# Side-chain swaps in a minibinder against ClpS

Target, the ATP-dependent Clp protease adapter protein ClpS from Chloroflexota: MSASDVWHETDTGRETGTDFDEAIEPRVKVFIHNDDVTPYDFVVIILQRFFGLNLLQAEHVTYIAHVSGRAYVTTLPKSEAEKRVGQAHFAAGLEGYPLTFTIEPE

Starting binder, a 94-residue minibinder: QSSNAAIIPYLKRMLRRHLKKPPTEASIGLVDILEEAQENGLSKSEILEMLKEVRAEFADEPNAEKILKRAIELVRMMFPDDDEEEEEEEEEEQ

Predicted structure:
Amino acid sequence: MSASDVWHETDTGRETGTDFDEAIEPRVKVFIHNDDVTPYDFVVIILQRFFGLNLLQAEHVTYIAHVSGRAYVTTLPKSEAEKRVGQAHFAAGLEGYPLTFTIEPE
Amino acid sequence: QSSNAAIIPYLKRMLRRHLKKPPTEASIGLVDILEEAQENGLSKSEILEMLKEVRAEFADEPNAEKILKRAIELVRMMFPDDDEEEEEEEEEEQ
């Protein structure tokens, strides 16, 4: 009610402008799941190569997955997330690792 | 696009090279090759044809043949296009 009036009145300040600019494609969260087979170094490589994490981020995510059972990786547009998860599963499958990523609505 | 006649032989050579590498290196290299193909404007059909041609060359090598079969499946995920290819993939192996 009052928020739109504030926007009109004076301020170049930001209200909830993201609502107006968002594209239609839904964004999704990507999670990685721990297993007892996949080597730590492989997971770090996959996170960096396919999900764009830097080394510190990839090591952190890997550690959290190990201690907590799963970890948040990143949020991406749905189509990009499906592509990157497919690439990661392709790489893990070639090694015979049971490494699994899942996608959840934002 | 402008260089497809030259880029496809190069990409096929790189595919053959990576098929001899350990699985982690092979998987990353194959993804890189597929992304390079996409960046150079190859259509989904051209990429699939390239992969099927190399797969036929490796019919005697079960590991390499399996890798290429999986790479074909990956292309379908990387290119979830408007329409399903002309059903040229009548093989039911998934």

The site lay on ClpS helices, where hydrophobic Phe42, Phe50, Phe90, Ala91 and Leu94 were accompanied by polar Arg49, Lys83, Arg84, Gln87 and Glu95. The starting binder met it with helix 2 (Pro23, Thr24, Ser27, Ile28, Leu30, Val31, Asp32 and Glu35) and helix 4 (Ile67, Arg70, Ala71, Leu74 and Met78).

All structures and binding outcomes here were computed, not measured. Each design was made from, and compared with, the best sequence up to that point, called the baseline.

## Design 1: R70F+L74F

R70F+L74F was predicted to bind far worse than the starting baseline. On binder helix 4, Arg70 and Leu74 had both rested against target Phe90, with Leu74 also meeting target Gln87. The variant could not be placed reliably on ClpS. Rigid rings may have crowded Phe90, although neither swap could be blamed individually.

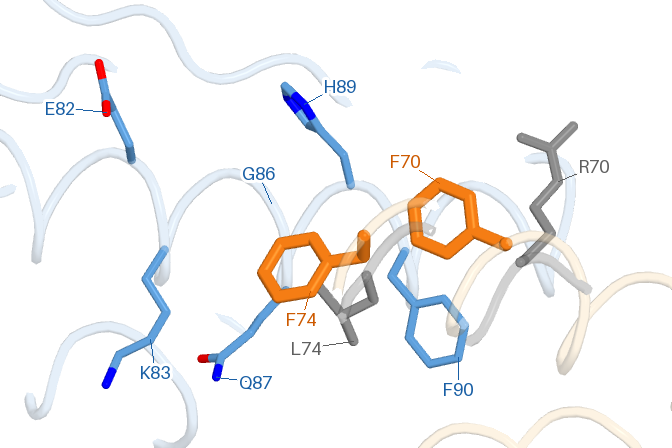
R70F+L74F overlaid on the baseline pose near target Gln87 and Phe90, with old side chains in gray, new ones in orange and target residues in blue. Throughout, dashed lines are the polar contacts of just the one model drawn; a bond that most other predictions lack is treated as absent in the text.

## Design 2: I28W+I67M

I28W+I67M was predicted to destabilize the complex. On binder helix 2, Ile28 had leaned on target Arg49, whereas Trp28 reached target Phe42, Ile45 and Ile46 and made a backbone hydrogen bond to Arg49. On helix 4, Met67 only grazed target Leu94, which Ile67 had contacted well. The binder moved, gaining some contacts but separating its Pro23 from target Leu94 and Glu95, and its Thr24 from Phe42. The larger ring's reach apparently did not offset the losses.

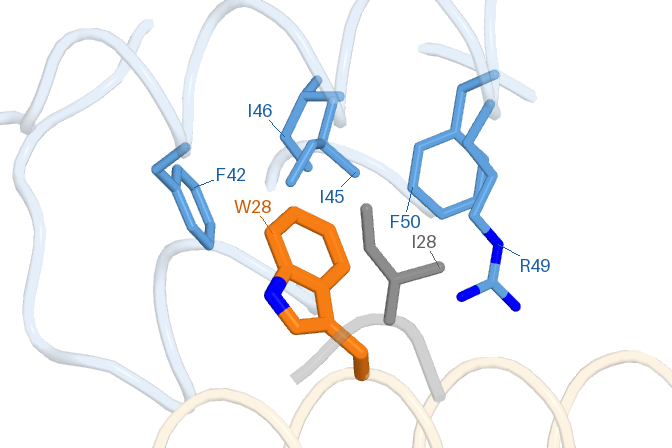
I28W beside target Phe42, Ile45, Ile46 and Arg49.

## Design 3: T24E+L74W

With T24E+L74W, predicted binding was much worse. Thr24, on binder helix 2, had touched target Phe42 and hydrogen-bonded to target Glu95 through both backbone and side chain. No dependable arrangement emerged for the variant. Glutamate could have repelled Glu95, and tryptophan could have been too bulky for the place of binder Leu74 beside target Gln87 and Phe90.

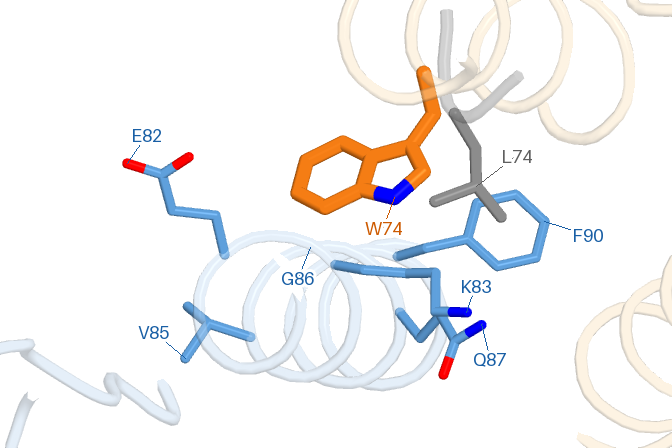
L74W overlaid on the baseline pose near target Lys83, Gln87 and Phe90.

## Design 4: L74V

The single swap L74V was predicted to bind worse. Binder Val74 still met target Phe90 but no longer reached Gln87. As the binder repositioned, its Ser27 left Phe90 for target Glu95, its Ile28 gained target Ile45, and its Pro23 lost contact. Valine is shorter than leucine and less favorable in helices, so hydrophobicity alone seemed insufficient here.

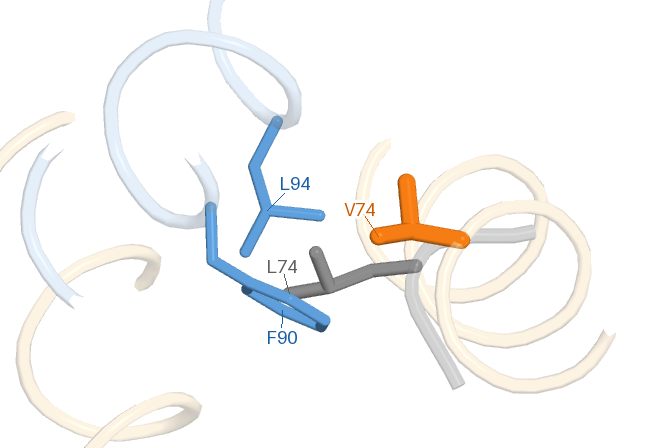
L74V near target Phe90 and Leu94, with the old binder overlaid on the new pose.

## Design 5: E35D+R70D

The pair E35D+R70D was predicted to destabilize the complex. Glu35, on binder helix 2, had formed salt bridges with target Arg49 and Arg84 and a hydrogen bond with Gln87. In an altered pose, the shorter Asp35 paired with target Lys83 instead. Binder Asp70 lost the arginine's contact with target Phe90 and only brushed Leu94. Reduced reach at either position may have been responsible.

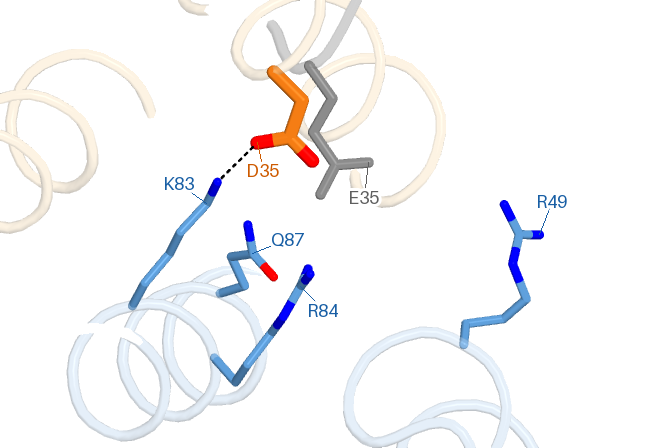
E35D among target Arg49, Lys83, Arg84 and Gln87.

## Design 6: S27E

S27E was predicted to bind far worse. The small Ser27 of binder helix 2 had been tucked against target Phe90, Ala91 and Leu94, and the glutamate variant had no trustworthy placement. This hydrophobic patch probably could not accommodate a longer, charged side chain, which is costly to remove from water.

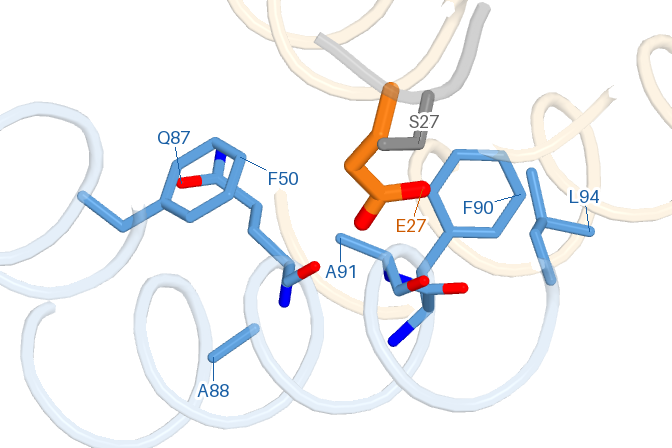
S27E overlaid on the baseline pose near target Phe90, Ala91 and Leu94.

## Design 7: T24I+L74F

T24I+L74F was predicted to destabilize the complex severely. Binder Ile24 kept contact with target Phe42 but lost the hydrogen bonds to Glu95, while binder Phe74 retained target Phe90 and lost Gln87. The binder also moved, disengaging its Pro23 and bonding its Ser27 to Glu95. Removal of the threonine hydroxyl was a plausible cost, though inseparable from that of the added ring.

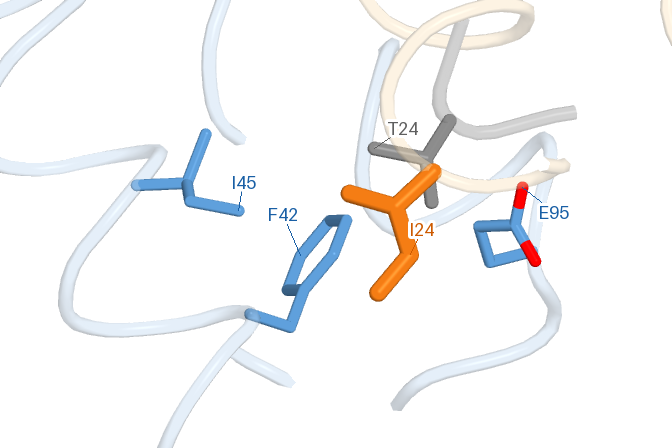
T24I beside target Phe42, Ile45 and Glu95.

## Design 8: T24D

On its own, T24D was predicted to bind much worse. Binder Thr24 had engaged target Phe42 and Glu95, but the variant's position on ClpS was too uncertain to assign contacts. Aspartate lacks threonine's methyl group and hydroxyl donor, and likely set a negative charge against Glu95.

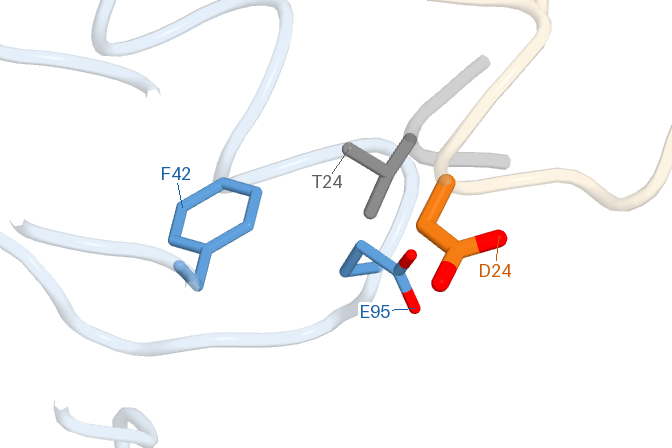
T24D overlaid on the baseline pose beside target Phe42 and Glu95.

## Design 9: F79L

F79L was predicted to bind better and became the baseline. Neither residue at this binder loop position touched ClpS consistently, so the effect was presumably indirect. The binder settled differently: its Thr24 gained target Ile45, its Ser27 left target Phe90 and hydrogen-bonded to Glu95, and its Pro23 lost target Leu94 and Glu95. The contacts did not reveal why leucine favored this arrangement.

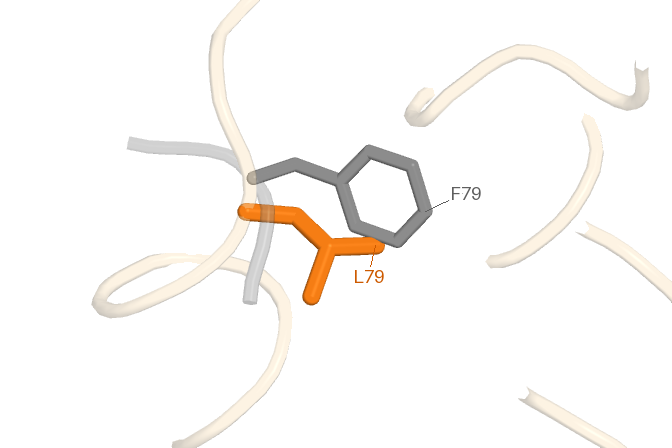
F79L with the old binder overlaid on the new pose and no target residue close enough to draw.

## Design 10: I28V+L74Y

Against the new baseline, I28V+L74Y was predicted to bind far worse. Binder Ile28 had spanned target Ile45, Ile46, Arg49 and Phe50, whereas valine reached only Arg49 and Phe50. Binder Leu74 had covered target Phe90, Gly93 and Leu94, whereas tyrosine kept only Phe90. The accompanying movement also drew binder Val75 and Met78 away from Phe90. Thinner hydrophobic packing along both helices was the likely cause.

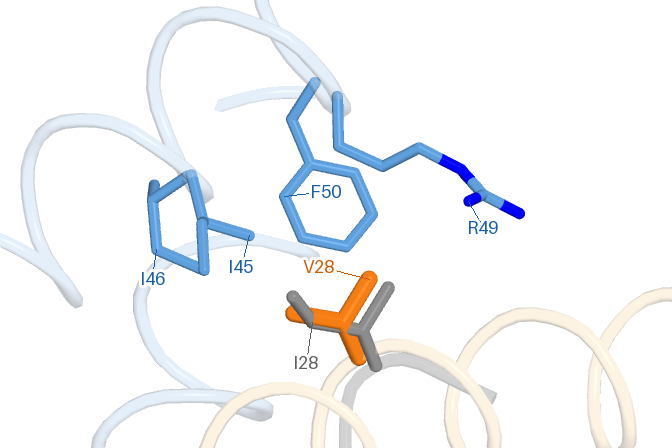
I28V beside target Ile45, Ile46, Arg49 and Phe50.

## Design 11: E35D+A71I

E35D+A71I was predicted to destabilize the complex greatly. Binder Asp35 preserved the salt bridge that Glu35 made with target Lys83 in this baseline, but lost the hydrogen bond to Gln87. On binder helix 4, Ile71 pressed against target Phe90 and Leu94, which alanine had only skimmed. However, binder Leu30, Arg70 and Val75 lost contacts with target Leu94, Glu95 and Phe90, respectively. The added bulk may have acted as a wedge.

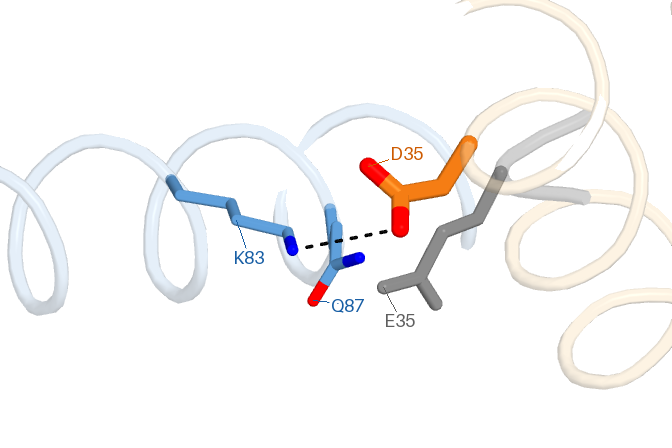
E35D beside target Lys83 and Gln87.

## Design 12: E35T+E73K

E35T+E73K was predicted to stabilize the complex, and both swaps joined F79L in the baseline. Binder Thr35 gave up the salt bridge with target Lys83 but kept the hydrogen bond to Gln87, the reverse of aspartate's trade. This suggested that Gln87 was the more valuable partner. Position 73 on binder helix 4 had no lasting target contact before or after, yet its charge reversal could also have contributed.

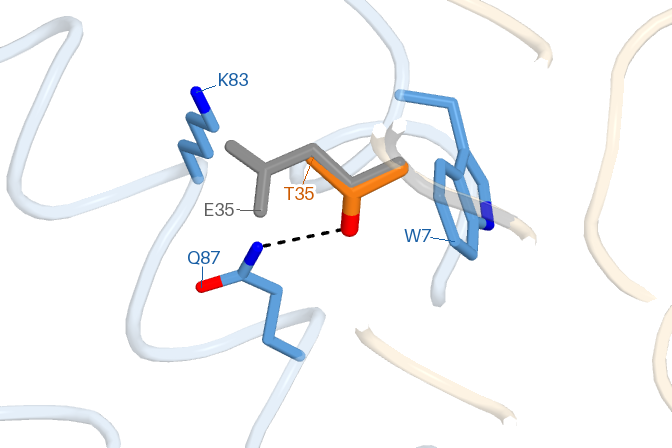
E35T near target Trp7, Lys83 and Gln87, with the old binder overlaid on the new pose.

## Design 13: I67V+L74T

For I67V+L74T, predicted binding was far worse. Binder position 67 remained at the fringe of target Leu94. Binder Thr74 retained target Phe90 but lost leucine's reach to Gly93 and Leu94. Elsewhere, binder Arg70 lost its hydrogen bond to the Leu94 backbone and binder Thr24 left target Ile45, although binder Met78 gained target His89. The short, polar threonine seemed the likelier cause, but was not tested alone.

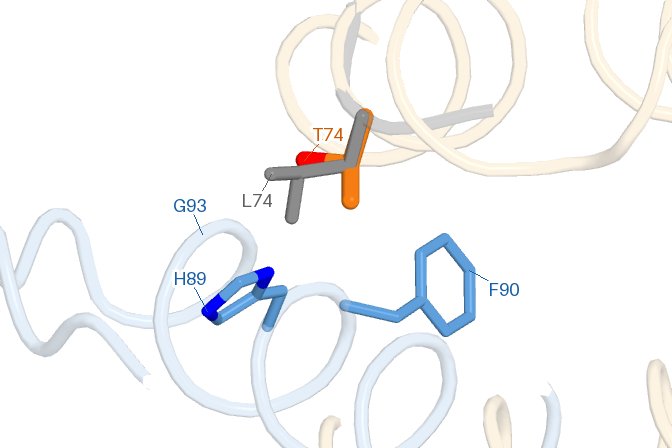
L74T near target His89, Phe90 and Gly93, with the old binder overlaid on the new pose.

## Design 14: I28E

I28E was predicted to destabilize the complex sharply. Where binder Ile28 had lain across target Ile45, Ile46, Arg49 and Phe50, glutamate made only glancing contact with Ile45 and Arg49. Binder Thr24 also lost Ile45. No salt bridge appeared despite the nearby arginine, suggesting that this patch acted mainly as a hydrophobic surface.

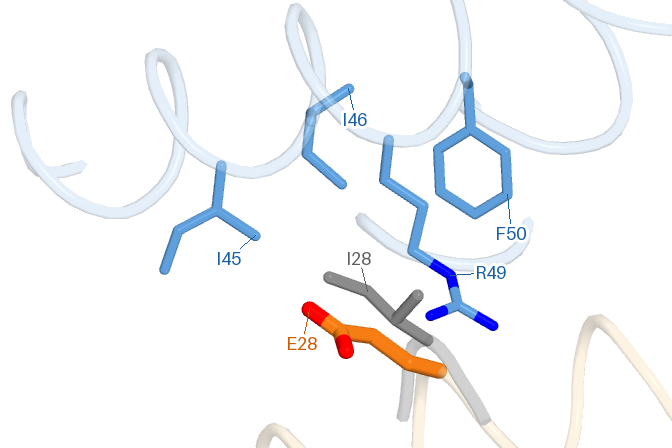
I28E beside target Ile45, Ile46, Arg49 and Phe50.

## Design 15: S27A+M78Q

S27A+M78Q was predicted to bind better, and both swaps were carried forward. Binder Ala27 stayed against target Leu94 and Glu95 without serine's hydrogen bond to Glu95. On binder helix 4, Gln78 only brushed target Phe90, against which methionine had rested. These diminished contacts did not explain the gain. Alanine's preference for helices or glutamine's tolerance of solvent may have helped.

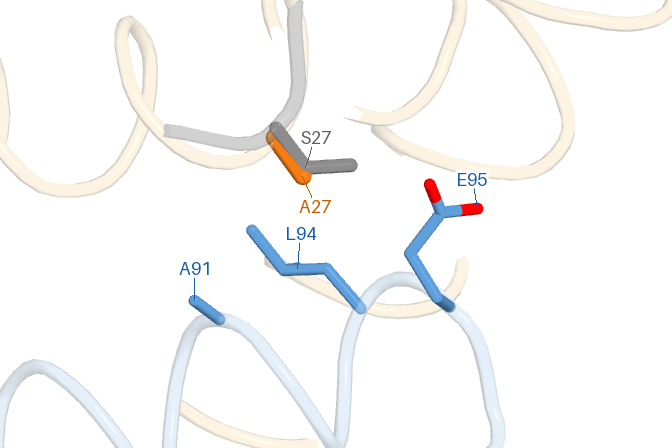
S27A beside target Ala91, Leu94 and Glu95.

## Design 16: E25P

E25P left predicted binding essentially unchanged and was not retained. Neither residue at this position on binder helix 2 engaged ClpS persistently. Proline often disrupts helices, but may have been tolerated because it lay near the beginning of this one.

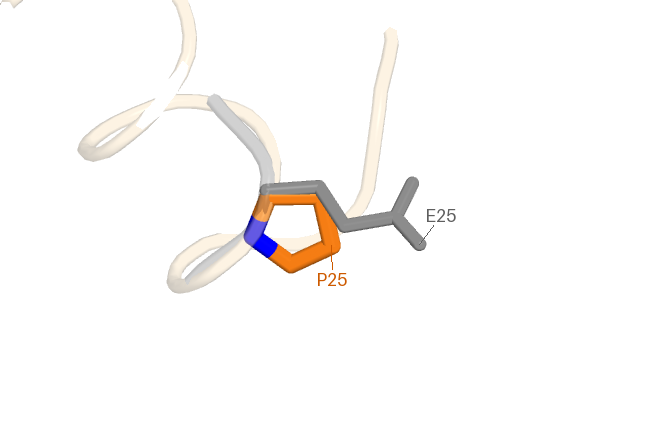
E25P, with no target residue close enough to draw.

## Design 17: K21L+T35S

K21L+T35S was predicted to bind worse. Binder loop position 21 had no regular target contact with either side chain, and binder Ser35 kept threonine's hydrogen bond to target Gln87. The contacts therefore offered no explanation, and preserving that bond was not enough to maintain predicted binding.

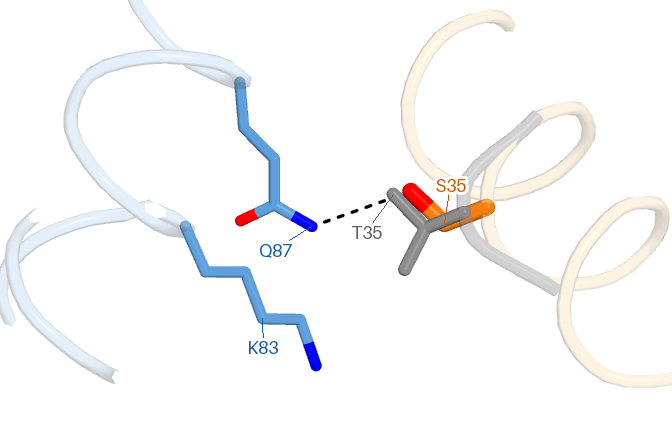
T35S beside target Lys83 and Gln87.

## Design 18: Q78N

Q78N was predicted to bind about as well as the baseline, which was kept. The shorter binder Asn78 lost glutamine's marginal contact with target Phe90, while binder Glu25 gained a salt bridge with target Arg49. These changes either mattered little or offset each other.

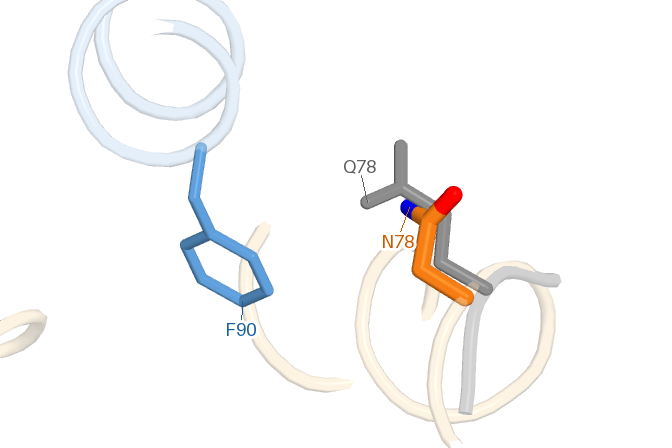
Q78N near target Phe90.

## Final design

Design 15 was the best overall. It carried S27A+E35T+E73K+M78Q+F79L and was predicted to bind far better than the starting binder, with a confidently modelled interface.

Final sequence: QSSNAAIIPYLKRMLRRHLKKPPTEAAIGLVDILTEAQENGLSKSEILEMLKEVRAEFADEPNAEKILKRAIKLVRMQLPDDDEEEEEEEEEEQ

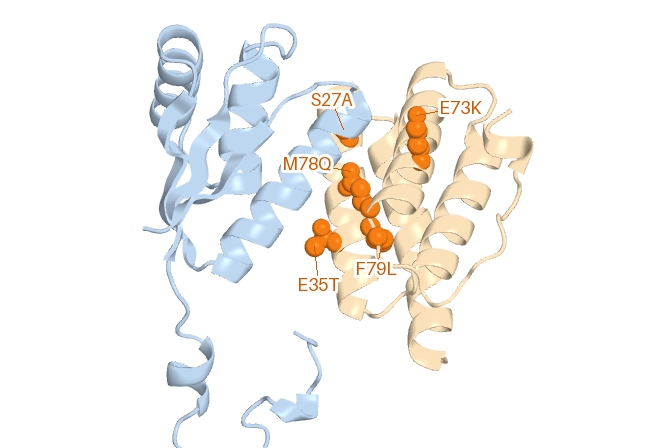
The final complex, with ClpS in pale blue, the binder in pale orange and side chains that differ from the start as orange spheres.

## What ClpS wants from a binder

The predictions favored closely fitted aliphatic side chains flanked by hydrogen bonds. On binder helix 2, Thr24 combined contact with target Phe42 and Ile45 with hydrogen bonding to Glu95. Binder position 27 suited a small residue against target Leu94 and Glu95, and position 28 suited isoleucine against target Ile46, Arg49 and Phe50. Binder Thr35 bonded to target Gln87, although its benefit was seen only alongside E73K. Binder Leu30, Val31 and Leu34 extended the hydrophobic face, and binder Glu39 paired with target Lys83, but these were never varied.

On binder helix 4, the predictions favored leucine at position 74, spanning target Phe90, Gly93 and Leu94. Every design that replaced it fared worse, though only valine was tested alone. Around it, binder Ile67 and Val75 met target Leu94 and Phe90, respectively, and binder Arg70 bonded to the target backbone at Leu94 and Glu95. Leucine at binder position 79 was favored even without consistent target contact.

The predictions argued most clearly against acidic residues at binder positions 24, 27 and 28. Paired swaps also cautioned against aromatic rings at binder position 74, extra bulk at 71 and aspartate at 35.